Interviewer: How does a nanobody grip a site that mixes greasy helical side chains, acidic groups and a strand's polar backbone?

Designer: It has to match each kind of chemistry at once. The target is the bacterial HicB-like antitoxin of toxin-antitoxin system domain-containing protein. Every structure here is predicted, and each effect on binding is a model's judgement of the interface, not a measurement.

Interviewer: The target sequence is: MEIDFTTQIWKEGKMYVSYAKELDVSSCGKTIKEAKKNLIEAVECFLETAEEMGTLDQILEEAGFMKKRNVWKSPQVISMEKTRIAIPG

The starting nanobody, numbered sequentially rather than by an antibody scheme, is: QVQLVESGGGLVQAGGSLRLSCAASGSISSIRFWGWYRQAPGKQRELVAAIDSDGDTGYADSVKGRFTISRDNAKNTVYLQMNSLKPGDTAVYYCNLFARPSGFLTLYWGQGTQVTVSS

The two are predicted to dock like this:
């Protein structure tokens, strides 16, 4: 059984933060590579724990994943944009 | 930020009992999962038991009926009561925690405590 998910990485001070968007799980590292590795570990542990709790399918369905054959597919990302607006007043 | 400190490991005869503790400190706004993994020499780390924010628990098949996970919110501590221990339970036991110190859910690990079950 496989799963895909969206990874976002940004820098906070001297650390890189990694984030699994659909699962709301984060990690960090001193390099981008380390932050990604740590995030994969965290997601693996999260999914293992959810499976042992008997709630994995529910969690993934509520997060918008769809099960197709042997893969949980994340929601399709159509666009990612920065949008600017003025603060009223 | 968040630190986990395990205790309670040791050497015990088969059939005996041990109670592991894992105390959390630091900035914790919420806890999603709190649990225990173990790793025996030459084997992959495996999930043993977990407790969620609602108090529901899950156990690996190999420990069901023998191990009980619980937590004390006042002491910010999770416990693993291990009864009817077998030599196959020999491993380093690691506490882990999914918590939100600043908004995102983050995984924290303890340093591990050795449990040795002699036959």
């Amino acid at each position: 059984m496989e799963i895909d998910f969206t990874t976002q990485i940004w820098k906070e001070g001297k650390m890189y933060v990694s984030y699994a968007k659909e699962l709301d799980v984060s990690s960090c590292g001193k390099t981008i590579k380390e932050a990604k590795k740590n995030l994969i570990e965290a997601v693996e542990c999260f999914l293992e724990t959810a499976e042992e709790m008997g709630t994995l399918d529910q969690i993934l369905e509520e997060a918008g994943f769809m099960k197709k054959r042997n893969v949980w597919k994340s929601p399709q990302v159509i666009s990612m944009e920065k949008t600017r607006i003025a603060i009223p007043g | 930020q968040v630190q986990l400190v395990e205790s309670g490991g040791g050497l015990v005869q088969a059939g005996g009992s041990l109670r592991l503790s894992c105390a959390a400190s630091g900035s914790i706004s919420s806890i999603r999962f709190w649990g225990w993994y173990r790793q025996a020499p030459g084997k992959q780390r495996e999930l043993v038991a977990a407790i969620d924010s609602d108090g529901d628990t899950g156990y690996a098949d190999s420990v069901k009926g023998r191990f009980t996970i619980s937590r004390d919110n006042a002491k910010n501590t999770v416990y693993l009561q291990m009864n009817s221990l077998k030599p196959g339970d020999t491993a380093v036991y690691y506490c882990n925690l999914f918590a939100r110190p600043s908004g995102f859910l983050t995984l924290y690990w303890g340093q591990g405590t050795q449990v040795t079950v002699s036959s």

How do they meet?

Designer: The binder's CDR3 runs along the target strand at Asp24 to Ser26, while all three CDRs and part of the framework cover the helical surface from target Glu41 to Met53. Each round is compared with the template, the best design so far.

Interviewer: What do the swaps G103A/L105P do?

Designer: Predicted binding is sharply reduced, and the model cannot place the binder with confidence. Binder Gly103 only grazes target Asp24, but Leu105 makes backbone hydrogen bonds with target Asp24 and Ser26 and packs against Val25 and Phe46. Proline has no backbone NH to donate, which probably disrupts that pairing, though Ala103 may contribute.

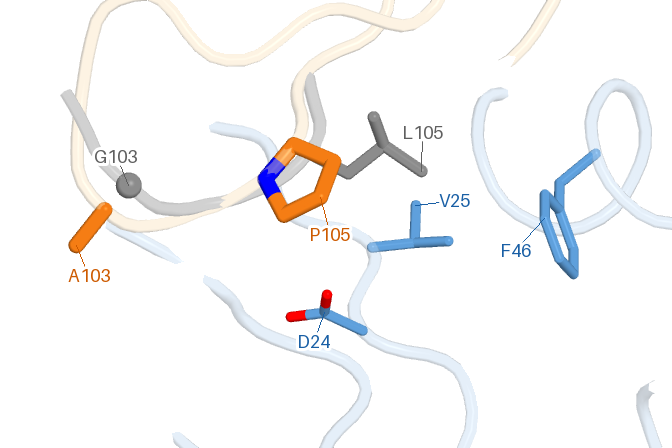
G103A/L105P near target Asp24, Val25 and Phe46, with old side chains gray, new ones orange and target residues blue. The close-ups each come from a single predicted structure, whose polar contacts are dashed; the discussion ignores those that don't recur across predictions.

Interviewer: And F98D/L105N?

Designer: By the model, this is less likely to bind. Binder Phe98 covers target Ala42, Cys45 and Phe46, whereas Asp98 only brushes Val25 and Phe46. Asn105 gives up the original strand pairing for hydrogen bonds to target Ser27 and the Cys28 backbone. These seem poor compensation for the lost pairing and hydrophobic cover.

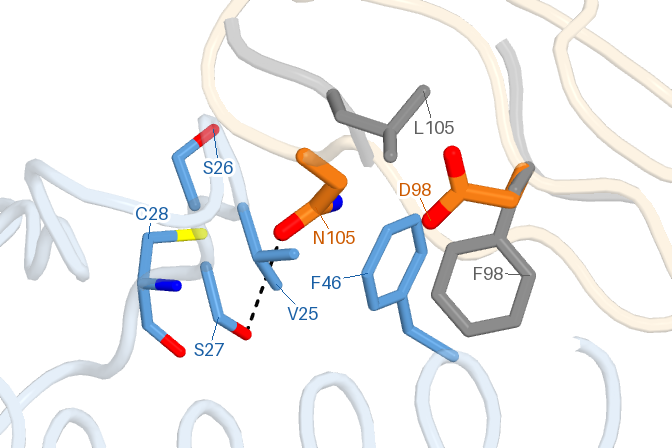
F98D/L105N near target Ser27, Cys28 and Phe46, with the old binder laid onto the new pose.

Interviewer: What about L105W/L107Y?

Designer: Predicted binding is greatly reduced, with no reliable pose. Binder Leu107 normally rests on target Ala42 and Cys45, and Leu105 fits against Val25 and Phe46. Large rings may crowd these spaces, but either swap could be responsible.

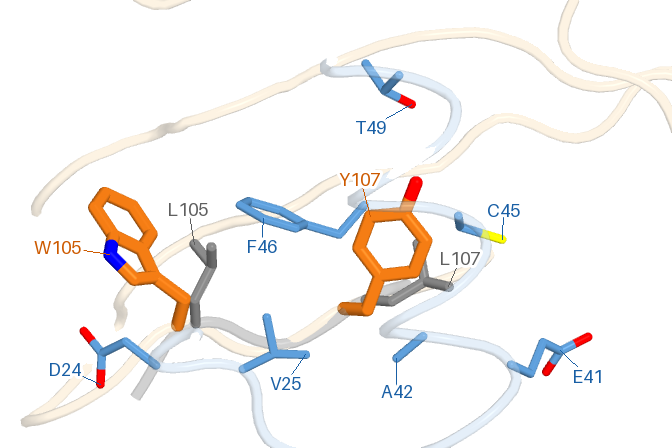
L105W/L107Y near target Val25, Ala42, Cys45 and Phe46.

Interviewer: How does L105A/L107M fare?

Designer: Predicted binding is reduced. Binder Ala105 keeps the backbone bonds but loses the packing on target Val25 and Phe46, while Met107 retains leucine's contacts and adds target Glu41. That suggests strand pairing needs a side chain filling the space beside it.

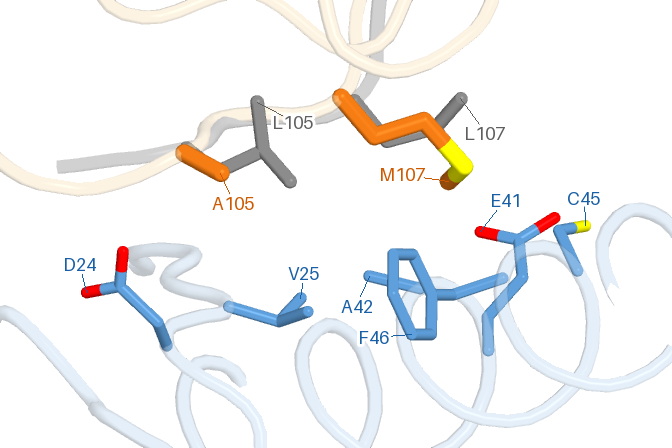
L105A/L107M near target Val25, Glu41, Cys45 and Phe46.

Interviewer: And F33R/L105K?

Designer: The binder is far less likely to bind, by the model, which finds no trustworthy pose. Binder Phe33, in CDR1, lies on target Phe46, Thr49 and Ala50. Both swaps bring charge to largely nonpolar surfaces, where shedding water is probably costly.

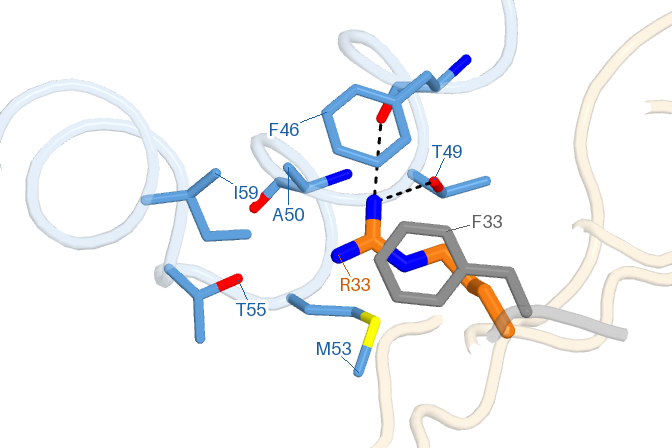
F33R near target Phe46, Thr49 and Ala50.

Interviewer: What comes of F33Y/F98I?

Designer: Predicted binding is improved, and this becomes the template. Binder Tyr33 keeps the ring's contacts, reaches target Met53 and hydrogen-bonds to Thr55. Ile98 gives up target Ala42 but still covers Cys45 and Phe46. Both keep the patch covered, and their shares of the gain cannot be separated.

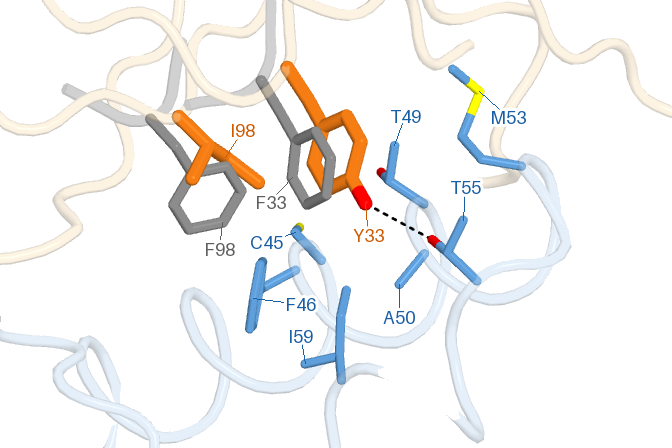
F33Y/F98I near target Cys45, Phe46, Met53 and Thr55.

Interviewer: What happens with Y33L/F104V?

Designer: Predicted binding is heavily reduced, leaving no dependable pose. Binder Tyr33 spans the helical patch, and Phe104 leans on target Tyr19 and Ser26. Replacing both rings with smaller side chains may remove too much contact.

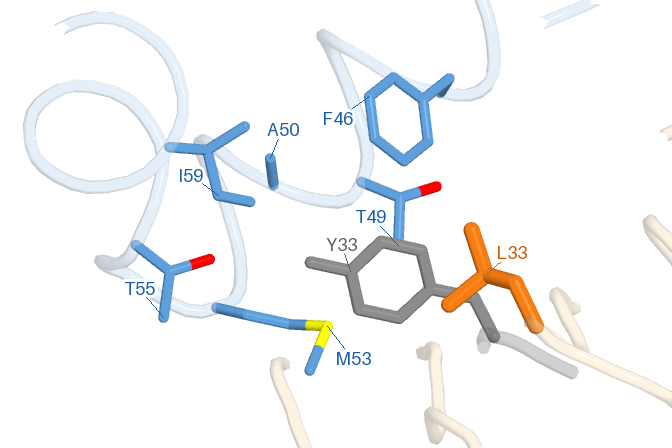
Y33L near target Phe46, Ala50, Met53 and Thr55.

Interviewer: And Y33L/I98F?

Designer: This is much less likely to bind, by the model. Binder Leu33 holds target Phe46 and Thr49 but loses Ala50, Met53 and the Thr55 bond. Phe98 regains target Ala42, while binder Trp109 loses target Glu41. Since the starting design accommodates Phe98, leucine's shorter reach is the likelier cause.

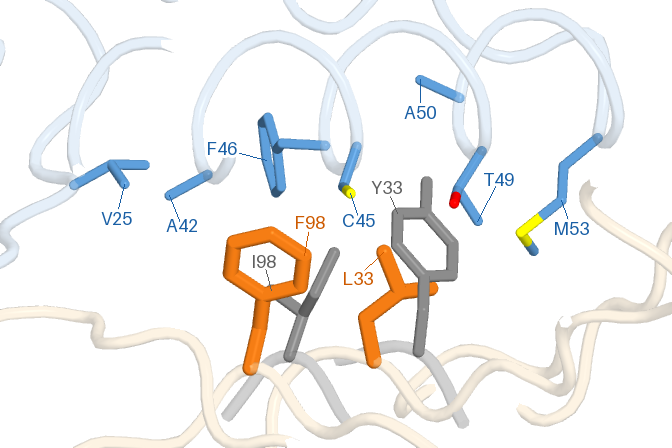
Y33L/I98F near target Ala42, Phe46, Thr49 and Met53.

Interviewer: What about I98F/F104R?

Designer: Predicted binding is essentially unchanged, so the template stays. Binder Phe98 again reaches target Ala42. Arg104 keeps target Tyr19 and Ser26, adds Trp10 and forms a salt bridge with Glu12. The extra contacts bring no net gain, perhaps because an exposed ion pair competes with water.

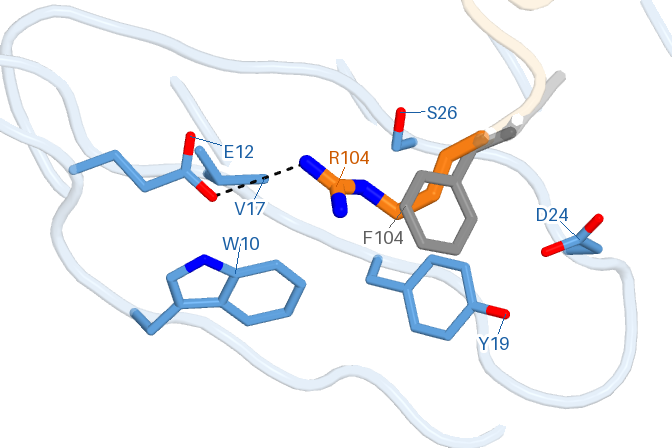
F104R near target Trp10, Glu12, Tyr19 and Ser26.

Interviewer: How does R32E/F104P do?

Designer: It is more likely to bind, by the model, and becomes the template. Binder Glu32 settles against target Phe46, which arginine only skims. Pro104 keeps target Tyr19 and Ser26 and adds Asp24 and Val25. Its ring may steady the loop beside the strand pairing, although either swap could supply the gain.

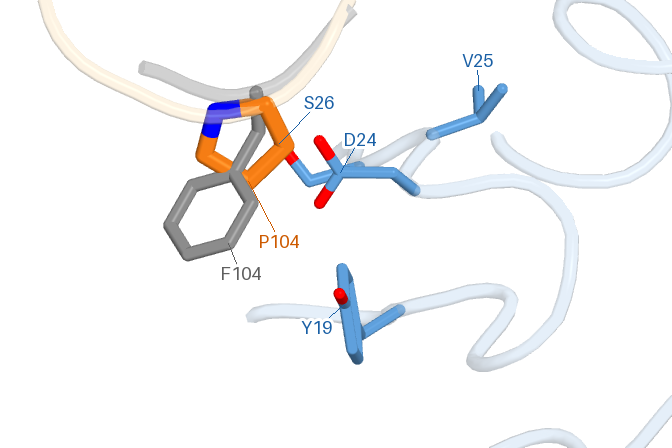
F104P near target Tyr19, Asp24, Val25 and Ser26.

Interviewer: And D56N/T106V?

Designer: Predicted binding is improved, so both swaps join the template. Binder position 56, in CDR2, only grazes target Met53 before and after, as position 106 does target Ser26. The contacts do not explain this result.

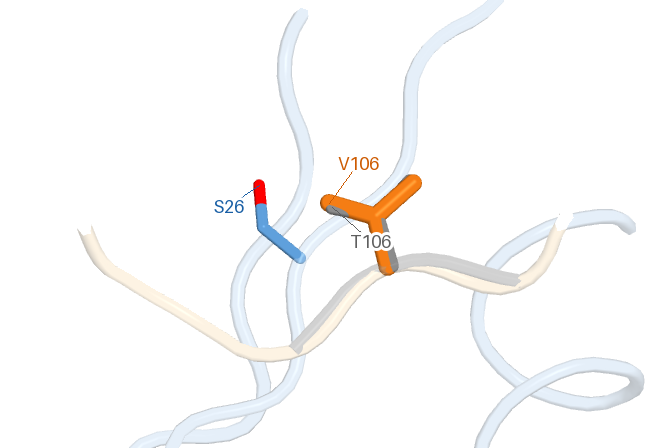
T106V near target Ser26.

Interviewer: What does I98T/V106F do?

Designer: Predicted binding is strongly reduced. Binder Thr98 loses target Cys45 and scarcely reaches Phe46, while Phe106 gains packing on target Ser26 and Ser27. Binder Tyr37 also loses target Cys45. A smaller, more polar residue at 98 probably leaves the hydrophobic centre underfilled.

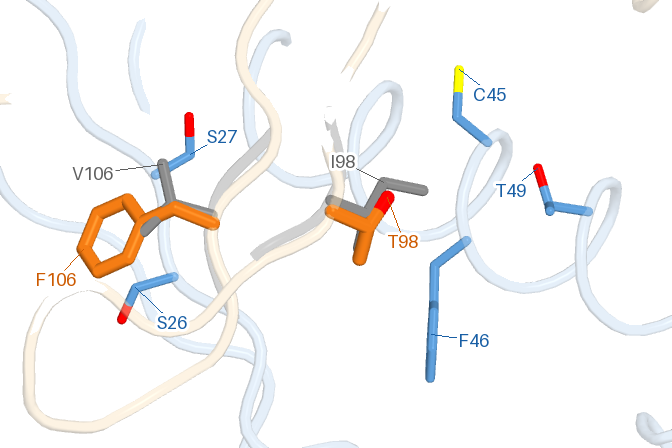
I98T/V106F near target Ser26, Ser27, Cys45 and Phe46.

Interviewer: And I98T/R100N?

Designer: By the model, this is far less likely to bind. Binder Thr98 shows the same thin contact, and Asn100 loses arginine's salt bridge to target Asp24 without finding another steady partner. Two large drops sharing Thr98 cast suspicion on it, though the lost bridge may matter too.

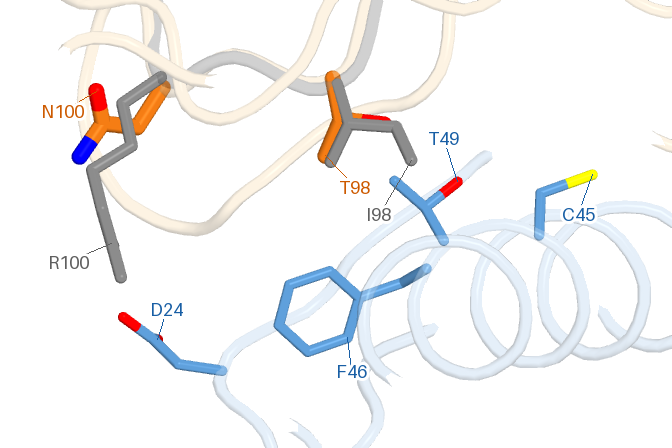
I98T/R100N near target Asp24, Cys45 and Phe46.

Interviewer: What about Y33F/P101E?

Designer: Predicted binding is about the same, and the template stands. Binder Phe33 loses the bond to target Thr55 but keeps the packing and adds Ile59. Position 101 has no steady target contact either way. The ring appears to matter more than its hydroxyl.

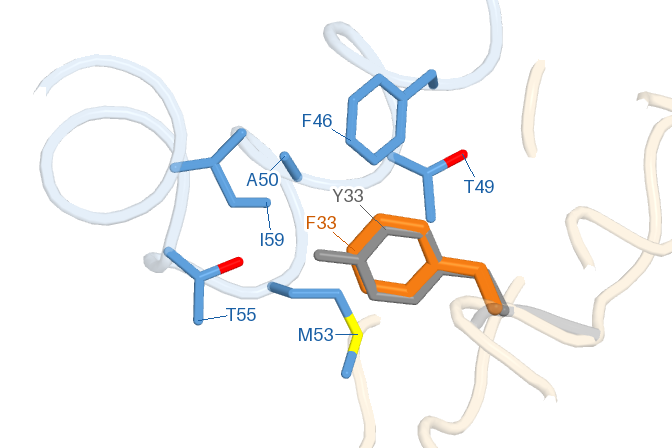
Y33F near target Phe46, Met53, Thr55 and Ile59.

Interviewer: How does D52P/G58D fare?

Designer: Predicted binding is severely reduced, and the pose is uncertain. In the template's CDR2, Asp52 rests on target Met53, and Gly58 lies close to target Glu52 and Met53. Proline could distort the loop, while Asp58 could crowd the helix or repel its glutamate.

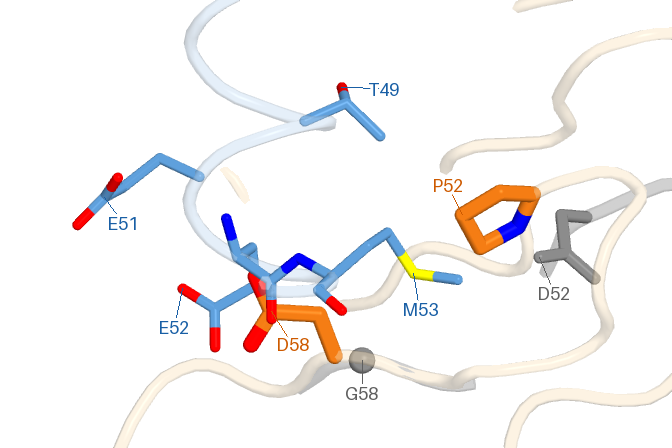
D52P/G58D near target Glu52 and Met53, with the variant laid onto the earlier design's pose.

Interviewer: And Y33F/R100H?

Designer: The model makes this less likely to bind. Binder Phe33 keeps its packing without the target Thr55 bond, and His100 only brushes target Asp24. Because Phe33 is tolerated alongside P101E, the likelier cost is the salt bridge, which a shorter, mostly neutral histidine does not reproduce.

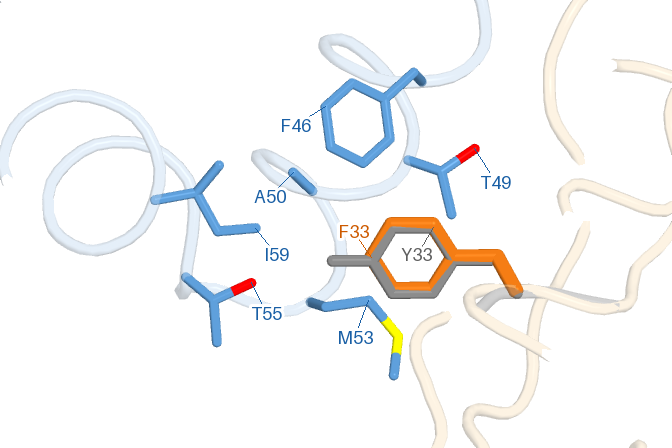
Y33F near target Phe46, Thr49, Met53 and Thr55.

Interviewer: What comes of G58D/I98H?

Designer: Predicted binding is greatly reduced, with no convincing pose. Binder His98 puts a polar ring where isoleucine covers target Cys45 and Phe46, and Asp58 again adds acid near target Glu52. Either may be enough.

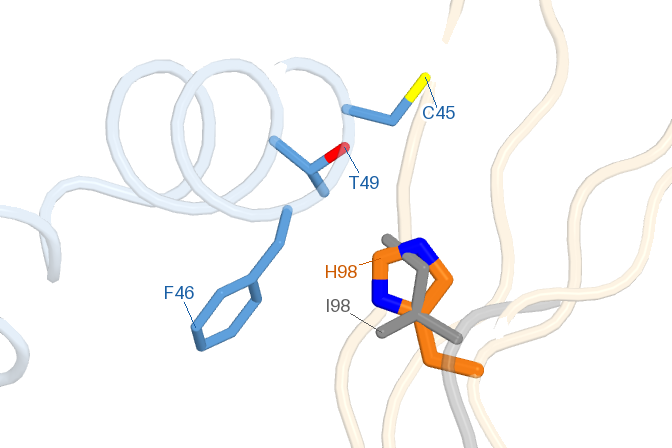
I98H near target Cys45, Phe46 and Thr49, with the variant laid onto the earlier design's pose.

Interviewer: Which design is best overall?

Designer: The template carrying R32E/F33Y/D56N/F98I/F104P/T106V. It has a confidently modelled interface, and its predicted binding is greatly improved over the start. Its sequence is: QVQLVESGGGLVQAGGSLRLSCAASGSISSIEYWGWYRQAPGKQRELVAAIDSDGNTGYADSVKGRFTISRDNAKNTVYLQMNSLKPGDTAVYYCNLIARPSGPLVLYWGQGTQVTVSS

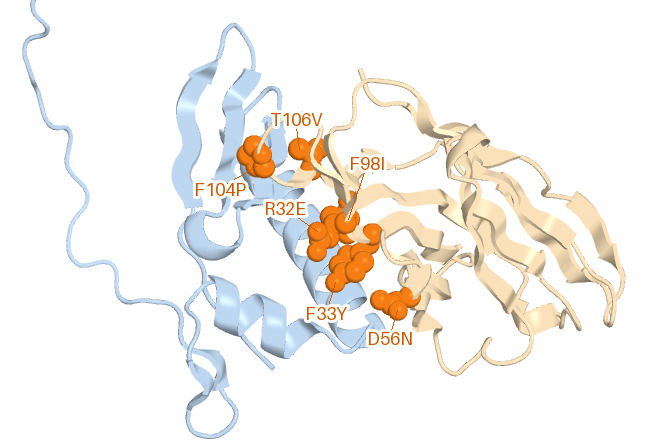
The final complex, with the target pale blue, the binder pale orange and side chains that differ from the start as orange spheres.

Interviewer: What does this target want from a binder?

Designer: The predictions favor hydrophobic cover around target Cys45 and Phe46, with an aromatic ring at binder 33, isoleucine or phenylalanine at 98, and leucine at 105 and 107. Binder 105 also pairs its backbone with target Asp24 and Ser26, and proline suits neighbouring 104. Around this centre, they favor binder Arg100 against target Asp24, while framework Tyr37 meets target Glu48, and Arg45 and Trp109 meet target Glu41, although those framework positions are untested.

With the caveat that every swap comes paired, the predictions argue against polar residues at binder 98, leucine or arginine at 33, proline or a polar, tiny or bulky residue at 105, and aspartate at 58. Extra contacts at the rim do not appear to make up for an underfilled centre.